# Minibinder design against the T1SS associated transglutaminase of Vibrio ishigakensis

Target sequence: MVNTINNHYNNTYSYEYDKNIYNTSDFWATPEEFKANMKGDCEDFAIAKFFELKNFGFQDVKLLLVTTQRNTKHMVASVTIHNTVYILDNARDHISYLEERKDLRFEIAFNETDVWAGHGHNSTNTIPMRLKKFQRVLKAR

Starting binder: SILDVMRQAKIDDPDQAKELFEILLDALIDFFESDPDEASPDTKVVQDAINHYVDNGGKAKAFKAKVKELLAQQ

Predicted starting complex, target first:
Amino acid sequence: MVNTINNHYNNTYSYEYDKNIYNTSDFWATPEEFKANMKGDCEDFAIAKFFELKNFGFQDVKLLLVTTQRNTKHMVASVTIHNTVYILDNARDHISYLEERKDLRFEIAFNETDVWAGHGHNSTNTIPMRLKKFQRVLKAR
Amino acid sequence: SILDVMRQAKIDDPDQAKELFEILLDALIDFFESDPDEASPDTKVVQDAINHYVDNGGKAKAFKAKVKELLAQQ
Repeated sequence: MVNTINNHYNNTYSYEYDKNIYNTSDFWATPEEFKANMKGDCEDFAIAKFFELKNFGFQDVKLLLVTTQRNTKHMVASVTIHNTVYILDNARDHISYLEERKDLRFEIAFNETDVWAGHGHNSTNTIPMRLKKFQRVLKAR
Repeated sequence: SILDVMRQAKIDDPDQAKELFEILLDALIDFFESDPDEASPDTKVVQDAINHYVDNGGKAKAFKAKVKELLAQQ
């Protein structure tokens, strides 16, 4: 199911910079906005997958802010099932095990209630209220 | 991760260590909410900001200013 969700979004929607869609580069779309436009950037894909995984009943779902090997900012989704972490990335046609993604530096993980350092191994005791763009997405649903 | 490097830093006062960590976290959140095509910072920014903090009398405001400066250079 997880790989089916990843492939559905990666194959159905087109990648496009948010500045070309919303006339601003710092916009995070809701799943509804993303689906209506049929296109978005990496955070739009990751956020849509996050909510789809939760709609299917997966419990341990996170959004991950990462640094790529090209030293650029990127966002992916993760789901943890029986202590196995899977990565859903708009740049990959198949889900990955966490350990297969040594090309990524995991900086910040978050969900609706919590923020962690890394991919979710160190709590910050900070709530996601500081993530203003994510708060807009949560409230607009 | 950058935050893991900060946690491993040896700051004697636990209250100051917590304050500096929160400063770094806030700055990184702002940074990562921006355009994804921008360059990410090197983990070295942590040590550079700590060095500046130490060199300026251990003041949290000096740490914050240096973190923002280093992130703006990306």

Every structure here, and every gain, loss or lack of change in binding, is estimated by computation rather than measured.

## Helices 1 and 2 against the target's strands and K133

With D to V at position 4 and F to W at position 32, the binder is predicted to attach to the target less firmly. In helix 1, D4 hydrogen-bonds to target N122, while V4 has no polar group to offer and finds no lasting partner. In helix 2, W32 keeps the packing of F32 against target L65, K73 and E107, and adds V66 and a backbone hydrogen bond to K73. The binder shifts, however, and its I2 leaves target E107. Either substitution could be responsible, and neither is kept.

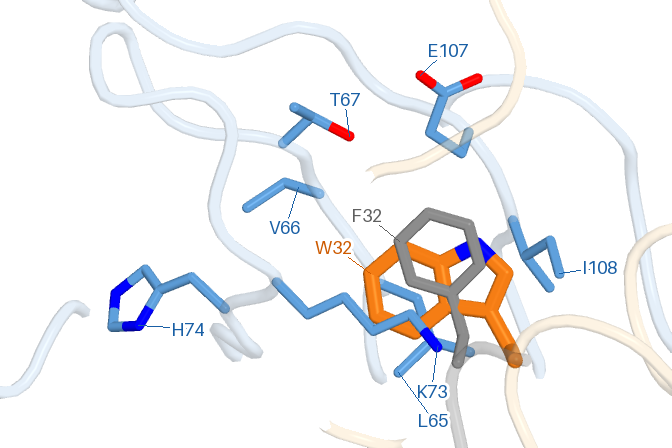
F to W at position 32 near target L65, V66, K73 and E107, with the old side chain gray, the new one orange and target residues blue. Here and below, any dashes link polar atoms that lie close in one sampled model; a bond that most other predictions lack is treated as absent in the text.

Checked in silico, E to K at position 33 looks like a major downgrade. E33, in helix 2, lies against target W28, L131 and K133 and hydrogen-bonds with the backbone of K132 and K133. With lysine here, the binder cannot be placed reliably at all. A positive side chain probably suits neither the backbone NH groups at the start of this target helix nor the lysines beside them.

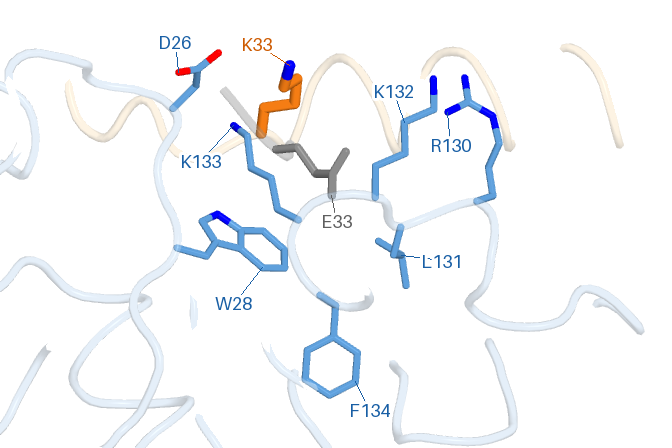
E to K at position 33, laid onto the earlier pose, with target W28, L131, K132 and K133.

Predicted binding strength for the variant with L to D at position 3 is lower than for the best design so far, still the starting binder. L3 rests on target I108 and A117, whereas D3 only grazes A117. The pose moves, and binder I2 again loses target E107. A short, charged side chain is likely a poor cover for this nonpolar patch.

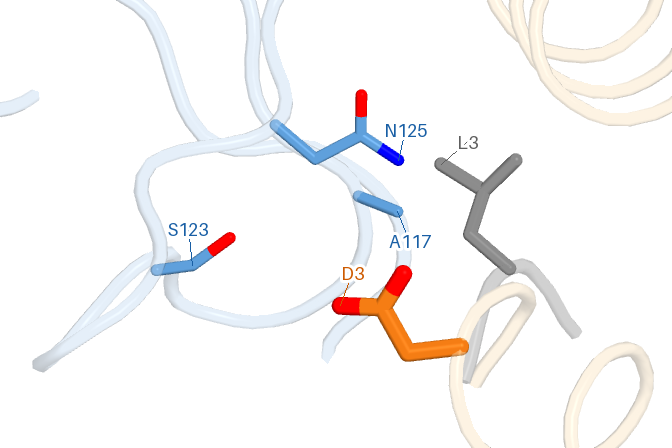
L to D at position 3 near target A117, S123 and N125, with the old binder laid onto the new pose.

Carrying L to F at position 25, the binder is expected to hold the target more firmly. L25, in helix 2, touches target T124 and T126. F25 instead settles against V115, W116, A117 and I127, and binder I29 also reaches V115, although L3 gives up I108. The larger ring seems to exchange two partly polar neighbours for a broader hydrophobic surface. This variant becomes the best design so far.

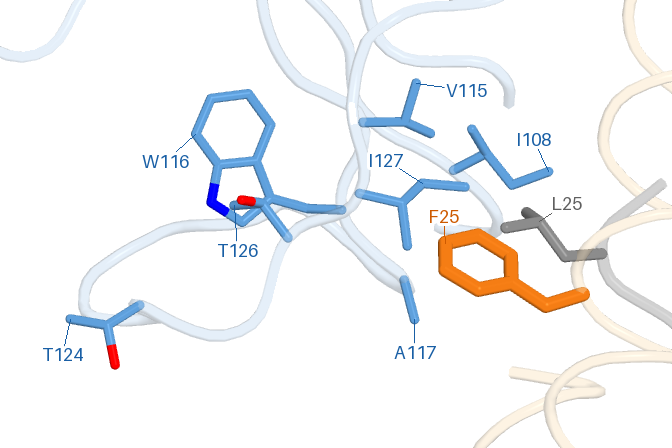
L to F at position 25 among target V115, W116, A117, T124, T126 and I127.

## Positions away from the target

In silico, E to N at position 22 looks like a wash. Neither side chain at this helix 2 position keeps in contact with the target, which may be why removing the charge matters so little. E22 stays.

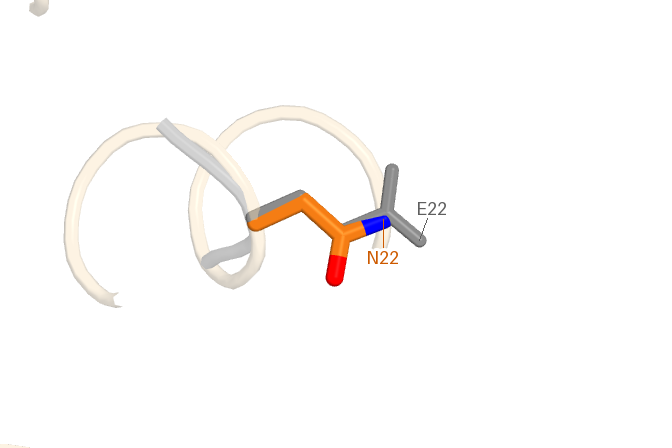
E to N at position 22, with no target residue close enough to draw.

For the variant with K to L at position 44 and G to K at position 57, computed binding is far weaker than for the best design so far. Neither K44 in helix 3 nor G57 in the loop after it has a steady target partner, yet the variant has no dependable pose. Loop glycines often adopt backbone angles that other residues resist, so the binder's own fold may suffer. This pair cannot separate the two effects, and both substitutions are dropped.

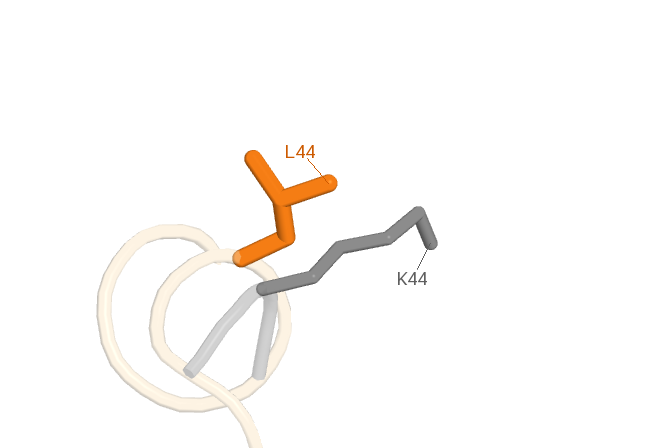
K to L at position 44, with no target residue within drawing range.

## Around target V115 and A117

With I to W at position 29, the binder is predicted to attach much less firmly. I29, in helix 2, fits against target I108, V115 and L131. W29 keeps I108 and L131, spreads to W28, L65 and F110, and hydrogen-bonds to the backbone of R130. Meanwhile binder F25 loses target W116 and A117, and binder D30 loses its salt bridge to target R130. The indole appears too bulky, gaining its own contacts at its neighbours' expense, so I29 remains.

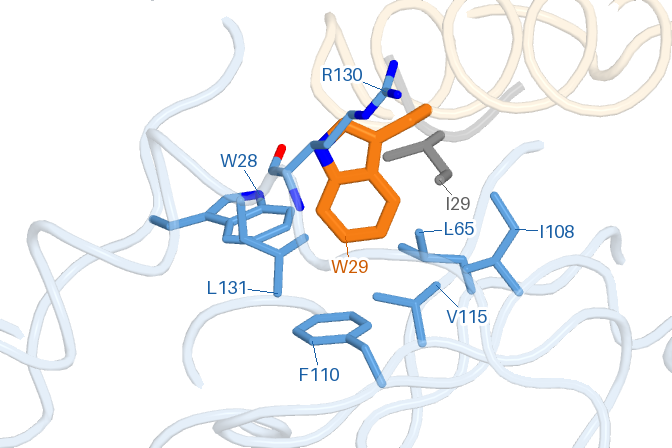
I to W at position 29 among target W28, L65, I108, F110, V115, R130 and L131.

Modelled next, R to Y at position 7 looks like a large step down. In the best design so far, R7 of helix 1 only brushes target A117, and Y7 is just as marginal against N125. The losses lie elsewhere: binder I29 leaves target V115, binder D30 parts from R130, and binder E38 loses its backbone hydrogen bond with K73. The slight contacts at position 7 do not explain a drop this large.

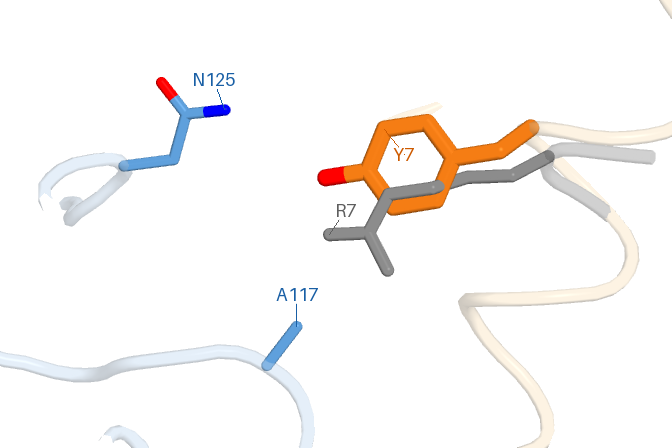
R to Y at position 7 near target A117 and N125.

## Target K73 and the binder's loop

Predicted binding strength with F to Y at position 31 and E to D at position 38 is about level with the best design so far. Y31 in helix 2 lies on target K73 and hydrogen-bonds to it through the backbone, just as F31 does. In the loop, D38 keeps the salt bridge to K73 but loses the backbone pairing, while binder S40 gains a hydrogen bond to the backbone of target T72. Preserving the ring and the negative charge seems sufficient. Neither substitution is carried forward.

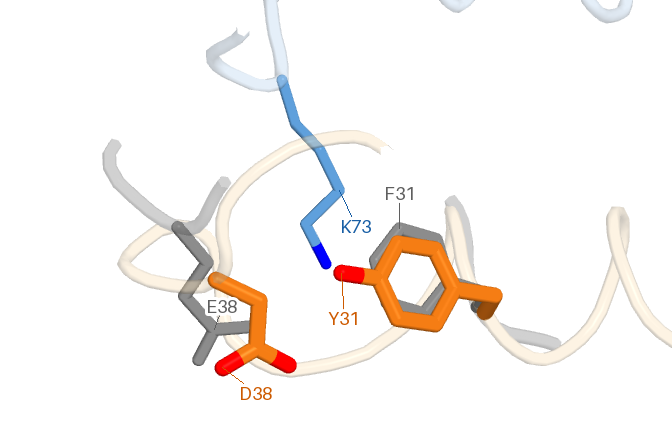
F to Y at position 31 and E to D at position 38 beside target K73.

Carrying F to I at position 31 and P to D at position 41, the binder is expected to attach far more weakly. No trustworthy pose emerges. Before the change, F31 lies on target K73, and the backbone of P41, at the start of helix 3, hydrogen-bonds to target R105. Isoleucine lacks a flat face for the lysine to rest on, and aspartate lacks proline's rigidity. Either loss could account for the result.

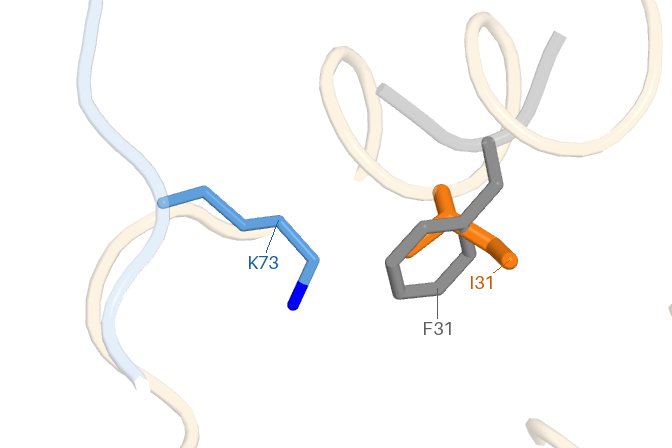
F to I at position 31 beside target K73.

Checked computationally, P to E at position 36 looks like an upgrade. P36, in the loop, touches target E43, while E36 only skims target S25 and D26. These contacts do not explain the gain, though removing the proline may let the loop settle more comfortably. The best design so far now carries F25 and E36.

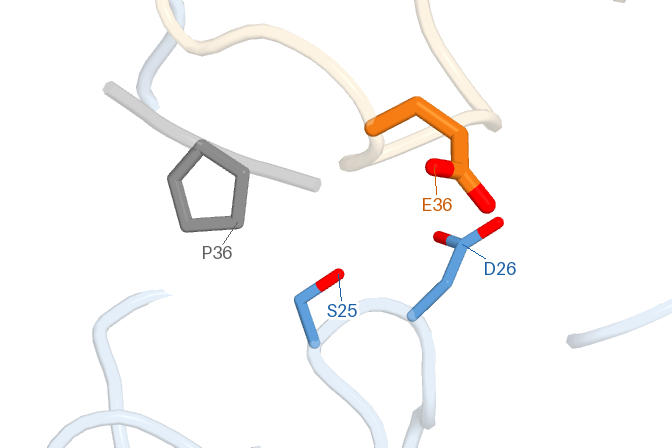
P to E at position 36 near target S25 and D26, with the old binder laid onto the new pose.

## Helix 3 and the site at target K132 and K133

Computed binding for the variant with Q to M at position 47 falls far below that of the best design so far. Neither residue at this helix 3 position holds a target contact. Elsewhere some packing is gained, but binder I2 and S40 lose hydrogen bonds to target E107 and T67, and binder I29 leaves V115. The effect seems indirect, and its cause is unclear.

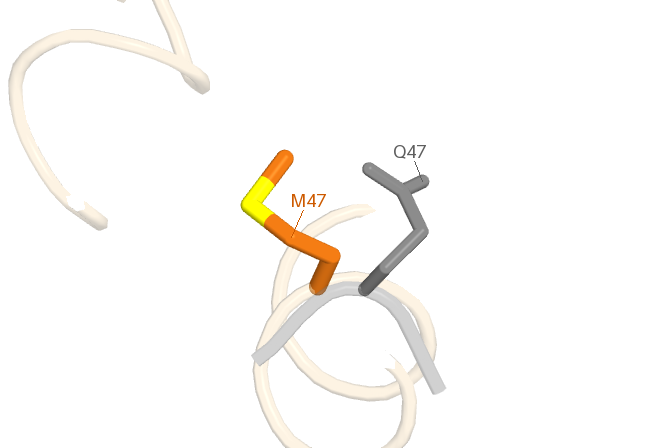
Q to M at position 47, with no target residue near enough to show.

With L to I at position 3 and E to Q at position 33, the binder is predicted to grip much less firmly. I3 touches target A117 as L3 does. Q33 keeps the hydrogen bonds of E33 but stops packing against target K132. Binder I29 and T43 also lose target V115 and R105, respectively. The pair is not kept.

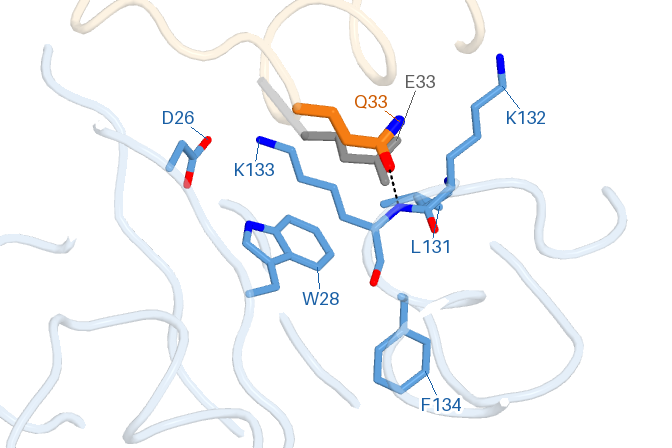
E to Q at position 33, in the variant also carrying I3, with target W28, L131, K132 and K133.

Checked alone in silico, E to Q at position 33 looks like a severe downgrade, so it needs no help from the position 3 substitution to cause a large drop. Again the hydrogen bonds survive and the packing on target K132 goes. In this pose, the negative charge probably matters, since it complements both the nearby lysines and the positive end of the target helix.

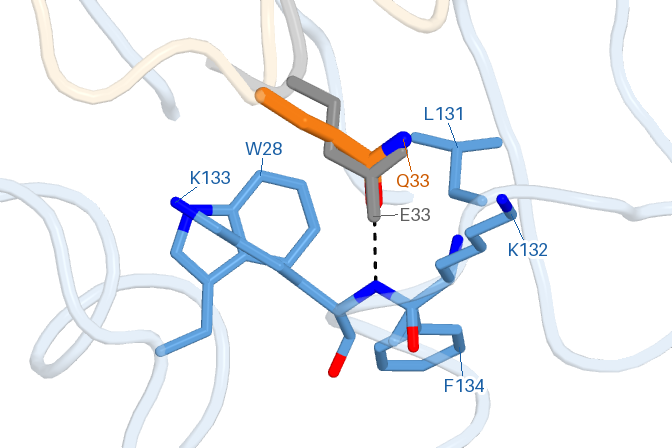
E to Q at position 33 on its own, with target W28, L131, K132, K133 and F134.

Predicted binding strength with K to L at position 44 and N to H at position 51 is higher than for the best design so far. Both helix 3 positions go from no steady contact to joining the interface. L44 packs against target N71. H51, whose ring can donate and accept hydrogen bonds, lies on target R105 and bonds to R105, E107 and the backbone of F106.

The pose shifts too: binder I2 and L3 leave target E107 and A117, while binder L28 gains I108 and binder F32 gains V66 and T67. Neither substitution can be credited alone, but L44 is evidently tolerated here, which casts more suspicion on lysine at position 57 in the earlier pair. Both substitutions enter the best design so far.

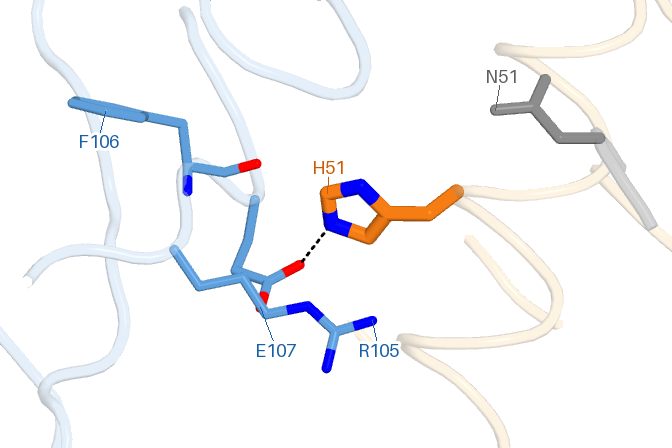
N to H at position 51 with target R105, F106 and E107, the old binder laid onto the new pose.

Carrying E to Q at position 33 on this new background, the binder is expected to attach about as firmly as with glutamate. Q33 again keeps the hydrogen bonds and loses the packing on target K132. Binder S34 and Q47 gain hydrogen bonds to target K73 and R105, while binder I29 loses R130 and L131. The same substitution is costly in the earlier pose, so the new helix 3 contacts may make the binder less dependent on this charge. E33 is retained.

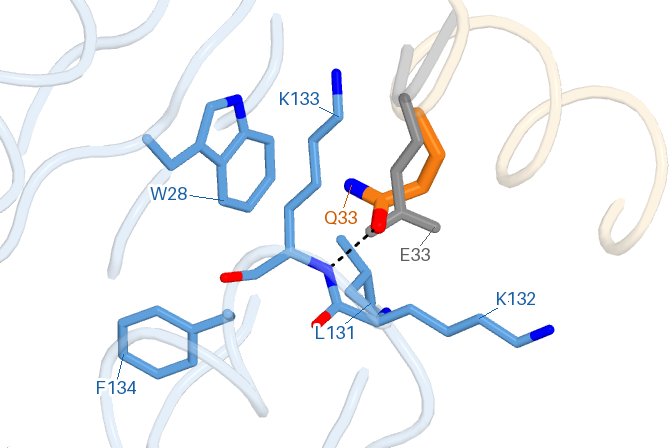
E to Q at position 33 on the background with L44 and H51, near target L131, K132 and K133.

## The resulting design

The best design overall carries F25, E36, L44 and H51. It is predicted to bind far better than the starting binder, and its interface is modelled with confidence.

Final binder: SILDVMRQAKIDDPDQAKELFEILFDALIDFFESDEDEASPDTLVVQDAIHHYVDNGGKAKAFKAKVKELLAQQ

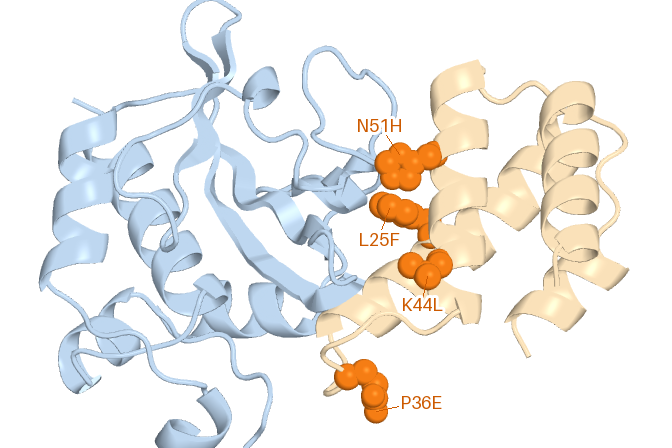
The whole final complex, with the target pale blue, the binder pale orange and the side chains that differ from the start as orange spheres.

## What the predictions favor

The predictions favor a hydrophobic face on binder helix 2. Position 25 prefers phenylalanine to leucine against target V115, W116, A117 and I127. Position 29 suits a medium aliphatic side chain by target I108 and L131, where tryptophan appears too large. Binder F21, L28 and F32 complete this face, covering target A117, I108 and the strand from L65 to T67.

Around this core, they favor an aromatic ring at binder position 31 against target K73, and a loop that pairs its backbone with target N71 and K73, with glutamate preferred to proline at position 36. At position 33, glutamate is the safest choice for target K132 and K133. Glutamine is tolerated only on the background with L44 and H51, and lysine is best avoided.

On helix 3, the predictions favor L44 together with H51. In the final pose, binder Q47, D48 and H51 supply polar partners for target R105 and E107. Helix 1 no longer holds steady contacts, but aspartate at position 3 and tyrosine at position 7 are both unfavorable in earlier poses. So is methionine at position 47, a reminder that a position with little or no target contact is not necessarily free to change.